# Designing a minibinder for a bacterial esterase/lipase

The target is a bacterial esterase/lipase.

Target sequence: MPLPAALVLLSPEVDLTESGDSFETNRLVDVVLPTSLMPNNLLYANGADLAHPYLSPLFGDFAAGFPPTFIQSGTRDLFLSNAVRLHRALRRAQVPTELHLFEGMPHGGFMGAPEDMELGEEIARFVRAHLPALN

Starting minibinder: QRYVEVESRPDESLDEFFARLMRARASGNFDEDDDDDDDGLRVRAVILPNGDILIVLPDGSQFLIVPV

Every structure and outcome here is computed from models of the binding interface, not measured.

## The binder's helix and fourth strand

We begin with Arg23→Ser in the binder's helix, where the arginine has no steady contact with the target. Predicted binding is essentially unchanged, so the starting design remains the parent sequence. Serine only grazes the target's Asp116, and apparently little is gained or lost.

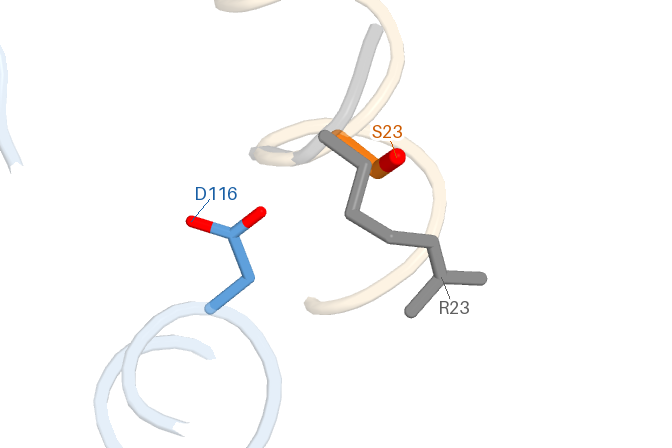
Arg23→Ser beside the target's Asp116, with the old side chain gray, the new one orange and target residues blue. Dashes in these pictures mark polar contacts in a single prediction; the description keeps to bonds found in a majority of the models.

Next comes Phe63→Glu in the binder's fourth strand, where the ring rests against the target's Ala6, Val8, Val127 and Leu131. This variant is a poorer predicted binder and is dropped. It yields no reliable bound arrangement, so we can only infer that a charge is unwelcome among these hydrophobic side chains.

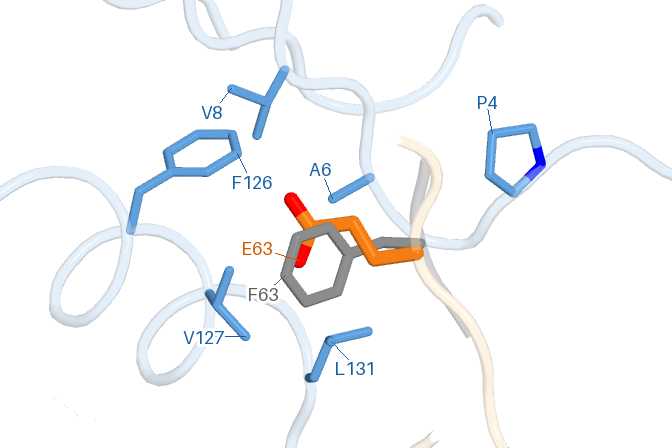
Phe63→Glu with the target's Ala6, Val8, Val127 and Leu131.

At the same position, take Phe63→Val. It is predicted to bind far better and becomes the parent sequence. Valine keeps only the target's Ala6 and Val127, while the binder's Met22 and Ala26 newly reach the target's Gly120 and Asp116. A compact, β-branched side chain suits a strand, and it may let the helix settle more closely.

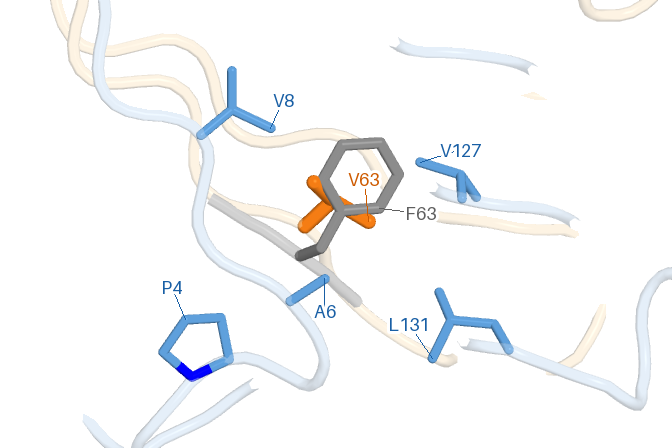
Phe63→Val with the target's Ala6, Val8, Val127 and Leu131.

## The two ends of the binding surface

In the binder's third strand, Leu57→Gln replaces a side chain lying against the target's Leu134. Predicted binding is sharply reduced, and we keep leucine. Glutamine hydrogen-bonds to the backbone of the target's Leu131 and Ala133, but the binder's helix loses contacts with the target's Met117, Leu119 and Ala124. The new bonds probably cannot repay the loss of hydrophobic packing.

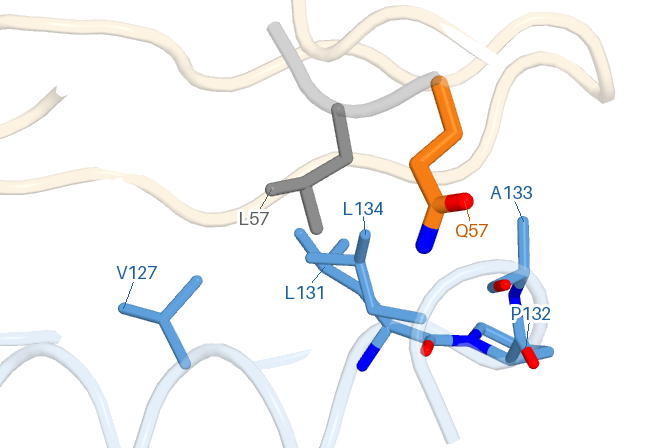
Leu57→Gln with the target's Leu131, Ala133 and Leu134.

Now consider Asp15→Glu together with Val68→Asn. The binder's Asp15 touches the target's Ala124 and forms a salt bridge with its Arg128, while the terminal Val68 only brushes target residues Leu10 to Glu13. The pair is expected to enhance affinity, and both are carried forward. Glu15 keeps the bridge and packs against Arg128. Asn68 hydrogen-bonds to the target's His107 and to the backbone of its Leu10 and Ser11. Either substitution could account for the gain.

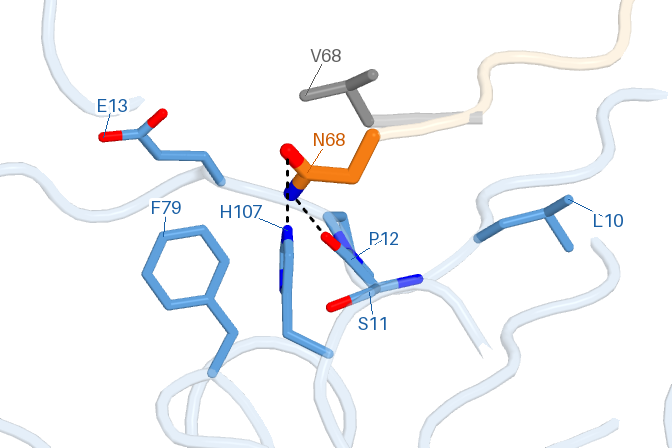
Val68→Asn with the target's Leu10, Ser11, Phe79 and His107.

The next variant combines Leu57→Asp with Asn68→Val. The binder's leucine now touches the target's Leu131 and Leu134, and its asparagine makes the hydrogen bonds we just saw. This one is predicted to bind worse and is set aside. Aspartate puts a charge against those leucines, while valine touches the target's Leu10, His107 and Gly108 without the hydrogen bonds. Both are plausible costs, and we cannot separate them.

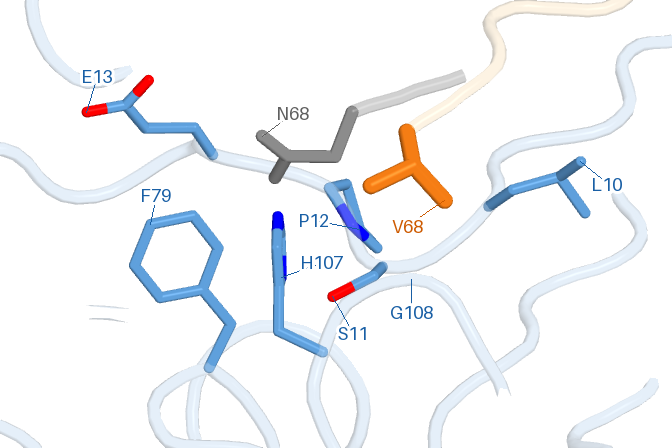
Asn68→Val with the target's Leu10, Ser11, His107 and Gly108.

## Where helix meets helix

Phe18→Val and Ala19→His alter neighbors in the binder's helix. Phenylalanine covers the target's Gly120, Ile123 and Ala124, and alanine meets its Met117. The result is a much poorer predicted binder, which we discard. Valine keeps the same partners and histidine adds the target's Gly120, but the binder's Met22 loses its hold on the target's Leu119, Gly120 and Ile123. Histidine may crowd the helices, or valine may fill the space poorly.

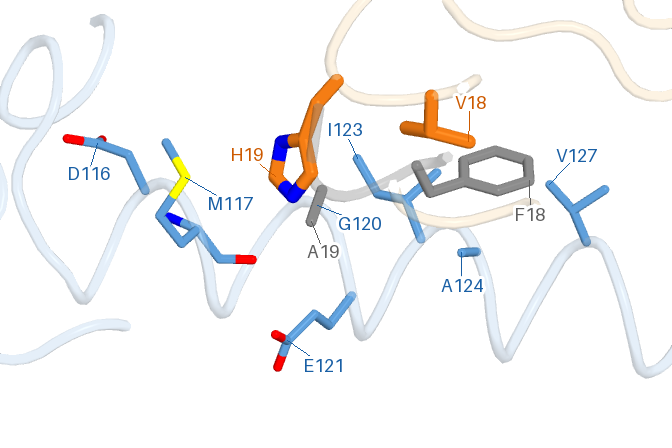
Phe18→Val and Ala19→His with the target's Met117, Gly120, Ile123 and Ala124.

What about Met22→Thr, at the binder residue that spans the target's Leu119, Gly120 and Ile123? It is expected to reduce affinity, so methionine stays. Threonine touches the target's Phe110 and Asp116 instead. The likely explanation is that this hydrophobic patch needs a long, nonpolar side chain.

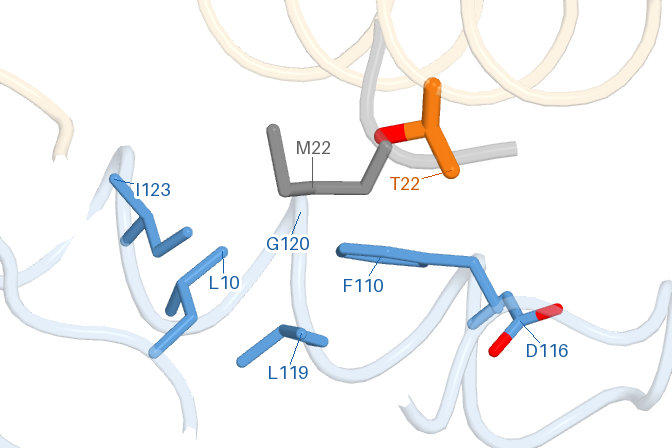
Met22→Thr with the target's Phe110, Asp116, Leu119, Gly120 and Ile123.

## Around the target's Leu10 and Arg128

Pro67→Asp sits at the end of the binder's fourth strand, where proline barely reaches the target's Leu10. Predicted binding is improved, and this variant becomes the parent sequence. Aspartate makes equally little contact, while the binder's Arg23 gains the target's Gly112 and its Asn68 no longer packs against the target's Ser11. These contacts do not explain the gain, though removing proline may free the backbone.

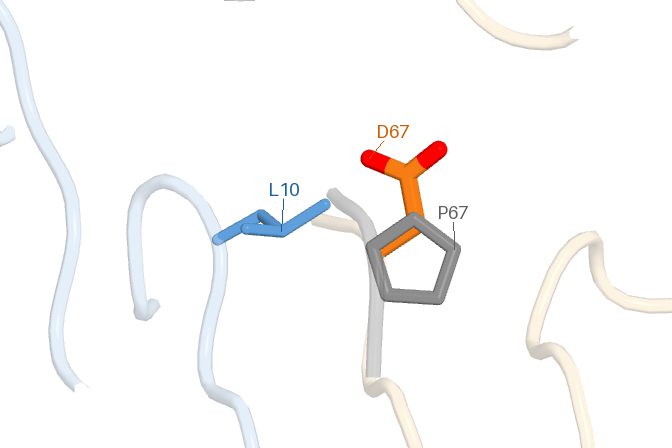
Pro67→Asp near the target's Leu10.

We turn to Glu15→Ala with Arg25→Lys. The binder's glutamate touches the target's Ala124 and pairs with its Arg128, and the binder's arginine lies against the target's Leu10. The variant is a poorer predicted binder, and neither substitution is kept. Alanine touches the target's Glu121 but cannot make the salt bridge, and lysine hardly reaches Leu10. Either loss could matter.

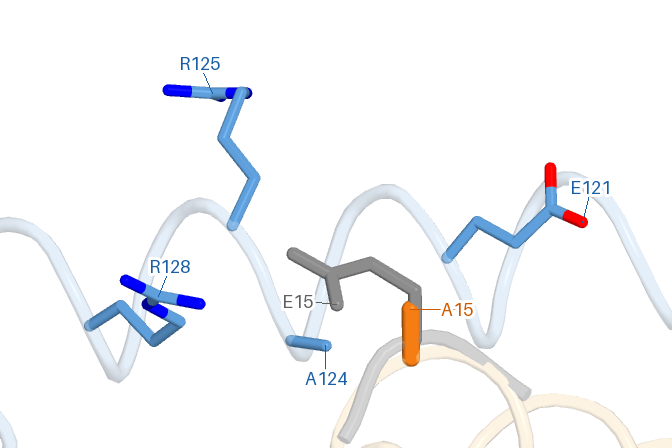
Glu15→Ala with the target's Glu121, Ala124 and Arg128.

## The rim and the helical face

Ala26→Ser changes a binder residue that meets the target's Met111 and Asp116. Predicted binding stays about level, and the parent sequence stands. Serine keeps both contacts and hydrogen-bonds to the target's Asp116 and Gly112 backbone. Those bonds may merely replace ones made with water.

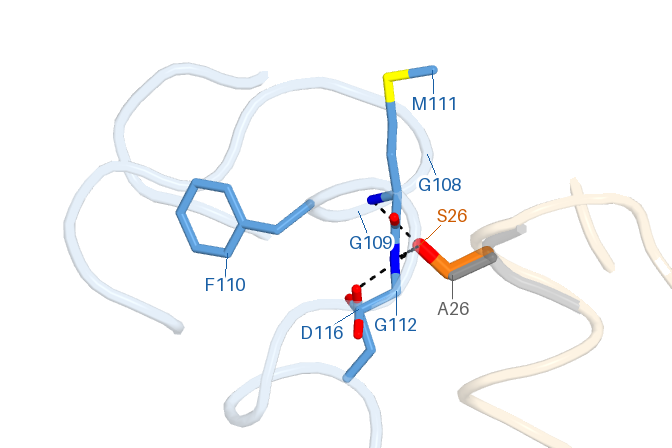
Ala26→Ser with the target's Met111, Gly112 and Asp116.

With Ser61→Arg, we lengthen a side chain in the binder's fourth strand that skims the target's Ala5 and Leu131. The variant is predicted to bind about as well and is not adopted. Arginine packs against both and hydrogen-bonds to the backbone of the target's Pro132. Restraining so flexible a side chain may offset the added contact.

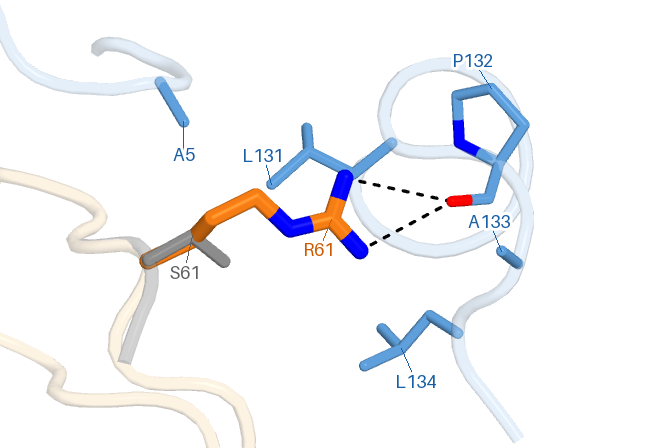
Ser61→Arg with the target's Ala5, Leu131 and Pro132.

Back in the binder's helix, we pair Phe18→Leu with Ser27→Asn. The ring covers the target's Gly120, Ile123 and Ala124, while serine grazes its Met111 and Gly112. Little change in affinity is expected, and we retain the parent sequence. Both new residues keep their predecessors' contacts, which suggests that position 18 need not be aromatic.

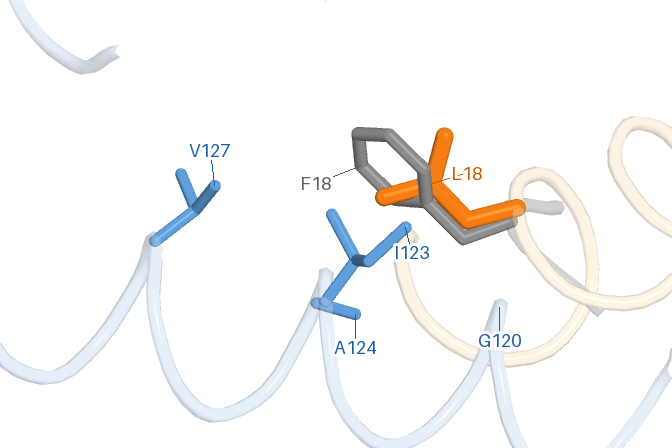
Phe18→Leu with the target's Gly120, Ile123 and Ala124.

## Away from the contact surface

Asp39→Ser removes a charge from the binder's acidic loop, at a position with no stable target contact. Predicted binding is effectively unchanged, so aspartate stays. Serine makes no lasting contact either, and the site is probably too distant to matter.

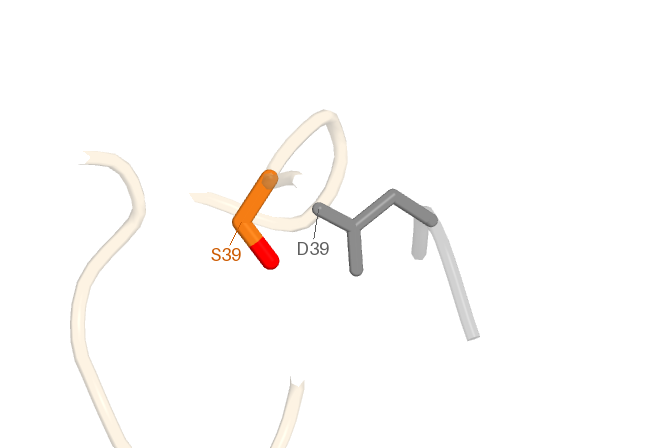
Asp39→Ser, with the old binder laid onto the new pose and no target residue close enough to draw.

In the same loop, Glu32→Asp shortens another side chain that stands clear of the target. It is a comparable predicted binder and is not kept. Aspartate preserves the charge and likewise stays out of the interface.

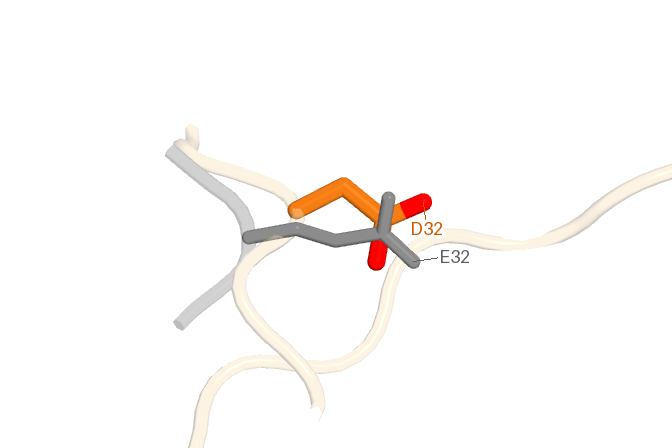
Glu32→Asp, with no target residue near enough to show.

Asp52→Asn neutralizes a residue in the binder's third strand that has no persistent target partner. Predicted binding holds steady, as does the parent sequence. Asparagine finds no partner either. The binder's Arg23 gains a hydrogen bond to the target's Gly112 backbone, without evident benefit.

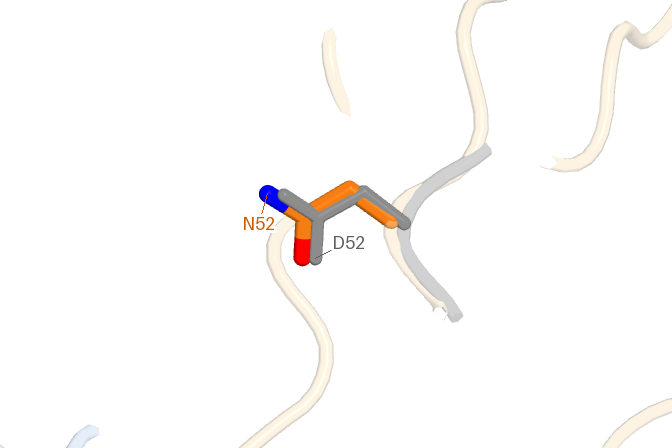
Asp52→Asn, with no target residue within drawing range.

## Along the target's helix

Leu14→Ala trims a binder side chain that rests on the target's Ala124 and Arg128. It is predicted to bind much as before, and we keep leucine. Alanine gives up both contacts and touches the target's Leu134, so the original packing seems dispensable.

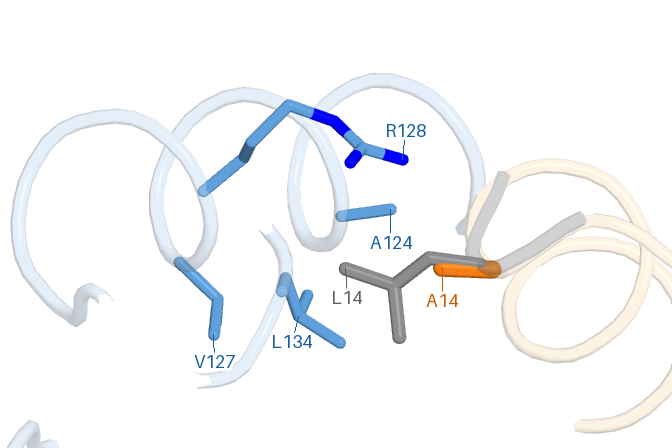
Leu14→Ala with the target's Ala124, Arg128 and Leu134.

Phe18→Met revisits the binder's ring over the target's Gly120, Ile123 and Ala124. No appreciable change in affinity is expected, and phenylalanine remains. Methionine reaches the same residues, as leucine does, suggesting that a sizeable hydrophobic side chain is enough.

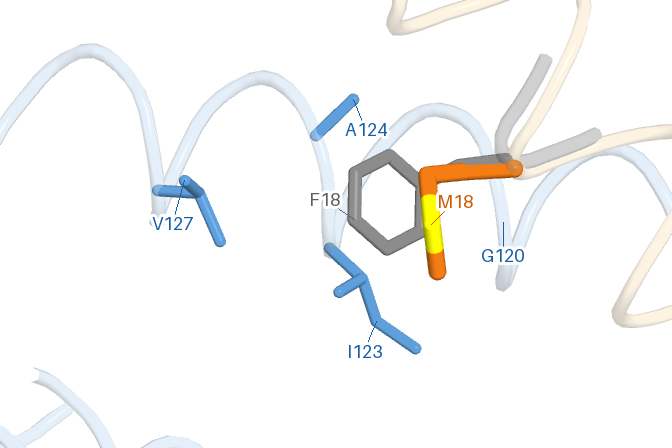
Phe18→Met with the target's Gly120, Ile123 and Ala124.

Now take Met22→Arg with Gln62→Met. The binder's Met22 spans the target's Leu119, Gly120 and Ile123, and its Gln62 makes a backbone hydrogen bond with the target's Ala5. This variant is predicted to bind far worse and is dropped. Met62 keeps that bond and adds the target's Pro2, whereas Arg22 retains only Leu119. A charge on the hydrophobic patch is the likelier cause, consistent with the threonine result, although this variant does not isolate it.

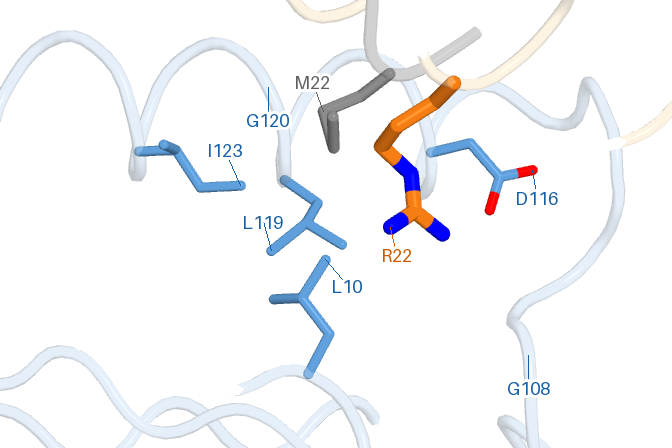
Met22→Arg with the target's Leu119, Gly120 and Ile123.

## What this target wants from a binder

The best design carries Asp15→Glu, Phe63→Val, Pro67→Asp and Val68→Asn, and it is a far better predicted binder than the starting sequence.

Final sequence: QRYVEVESRPDESLEEFFARLMRARASGNFDEDDDDDDDGLRVRAVILPNGDILIVLPDGSQVLIVDN

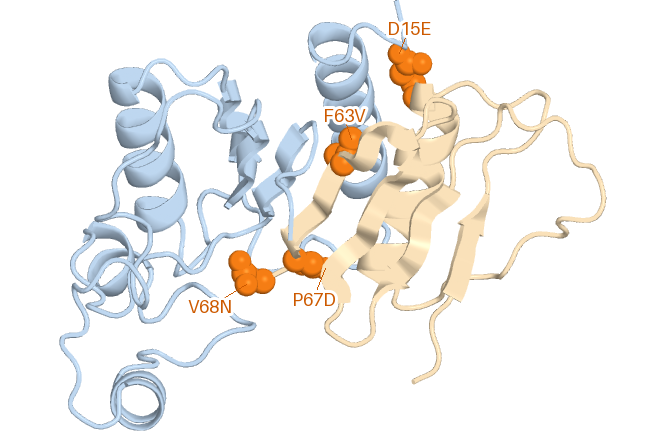
The final complex, with the target pale blue, the binder pale orange and side chains that differ from the start as orange spheres.

The predictions favor a binder that pairs a strand with the target and lays a helix alongside. Binder residues Gln62, Leu64, Val66 and Asn68 make backbone hydrogen bonds with the target's Ala5, Ala6, Val8 and Leu10, while the binder's Leu64, Ile65 and Val66 add hydrophobic packing. Position 63 does best with compact valine, and position 57 with leucine against the target's Leu131 and Leu134. At the binder's tip, aspartate is preferred to proline at 67, followed by an asparagine near the target's Glu13 and His107.

On the binder's helix, the models favor methionine at 22 and a sizeable hydrophobic residue at 18, covering the target's surface from Leu119 to Ala124. With less certainty, since these were tested only in pairs, they favor a small residue at 19 and a glutamate at 15 to meet the target's Arg128.

The predictions argue against polar or charged side chains at binder positions 22, 57 and 63. Extra hydrogen bonds at the rim and substitutions away from the interface bring no clear predicted gain.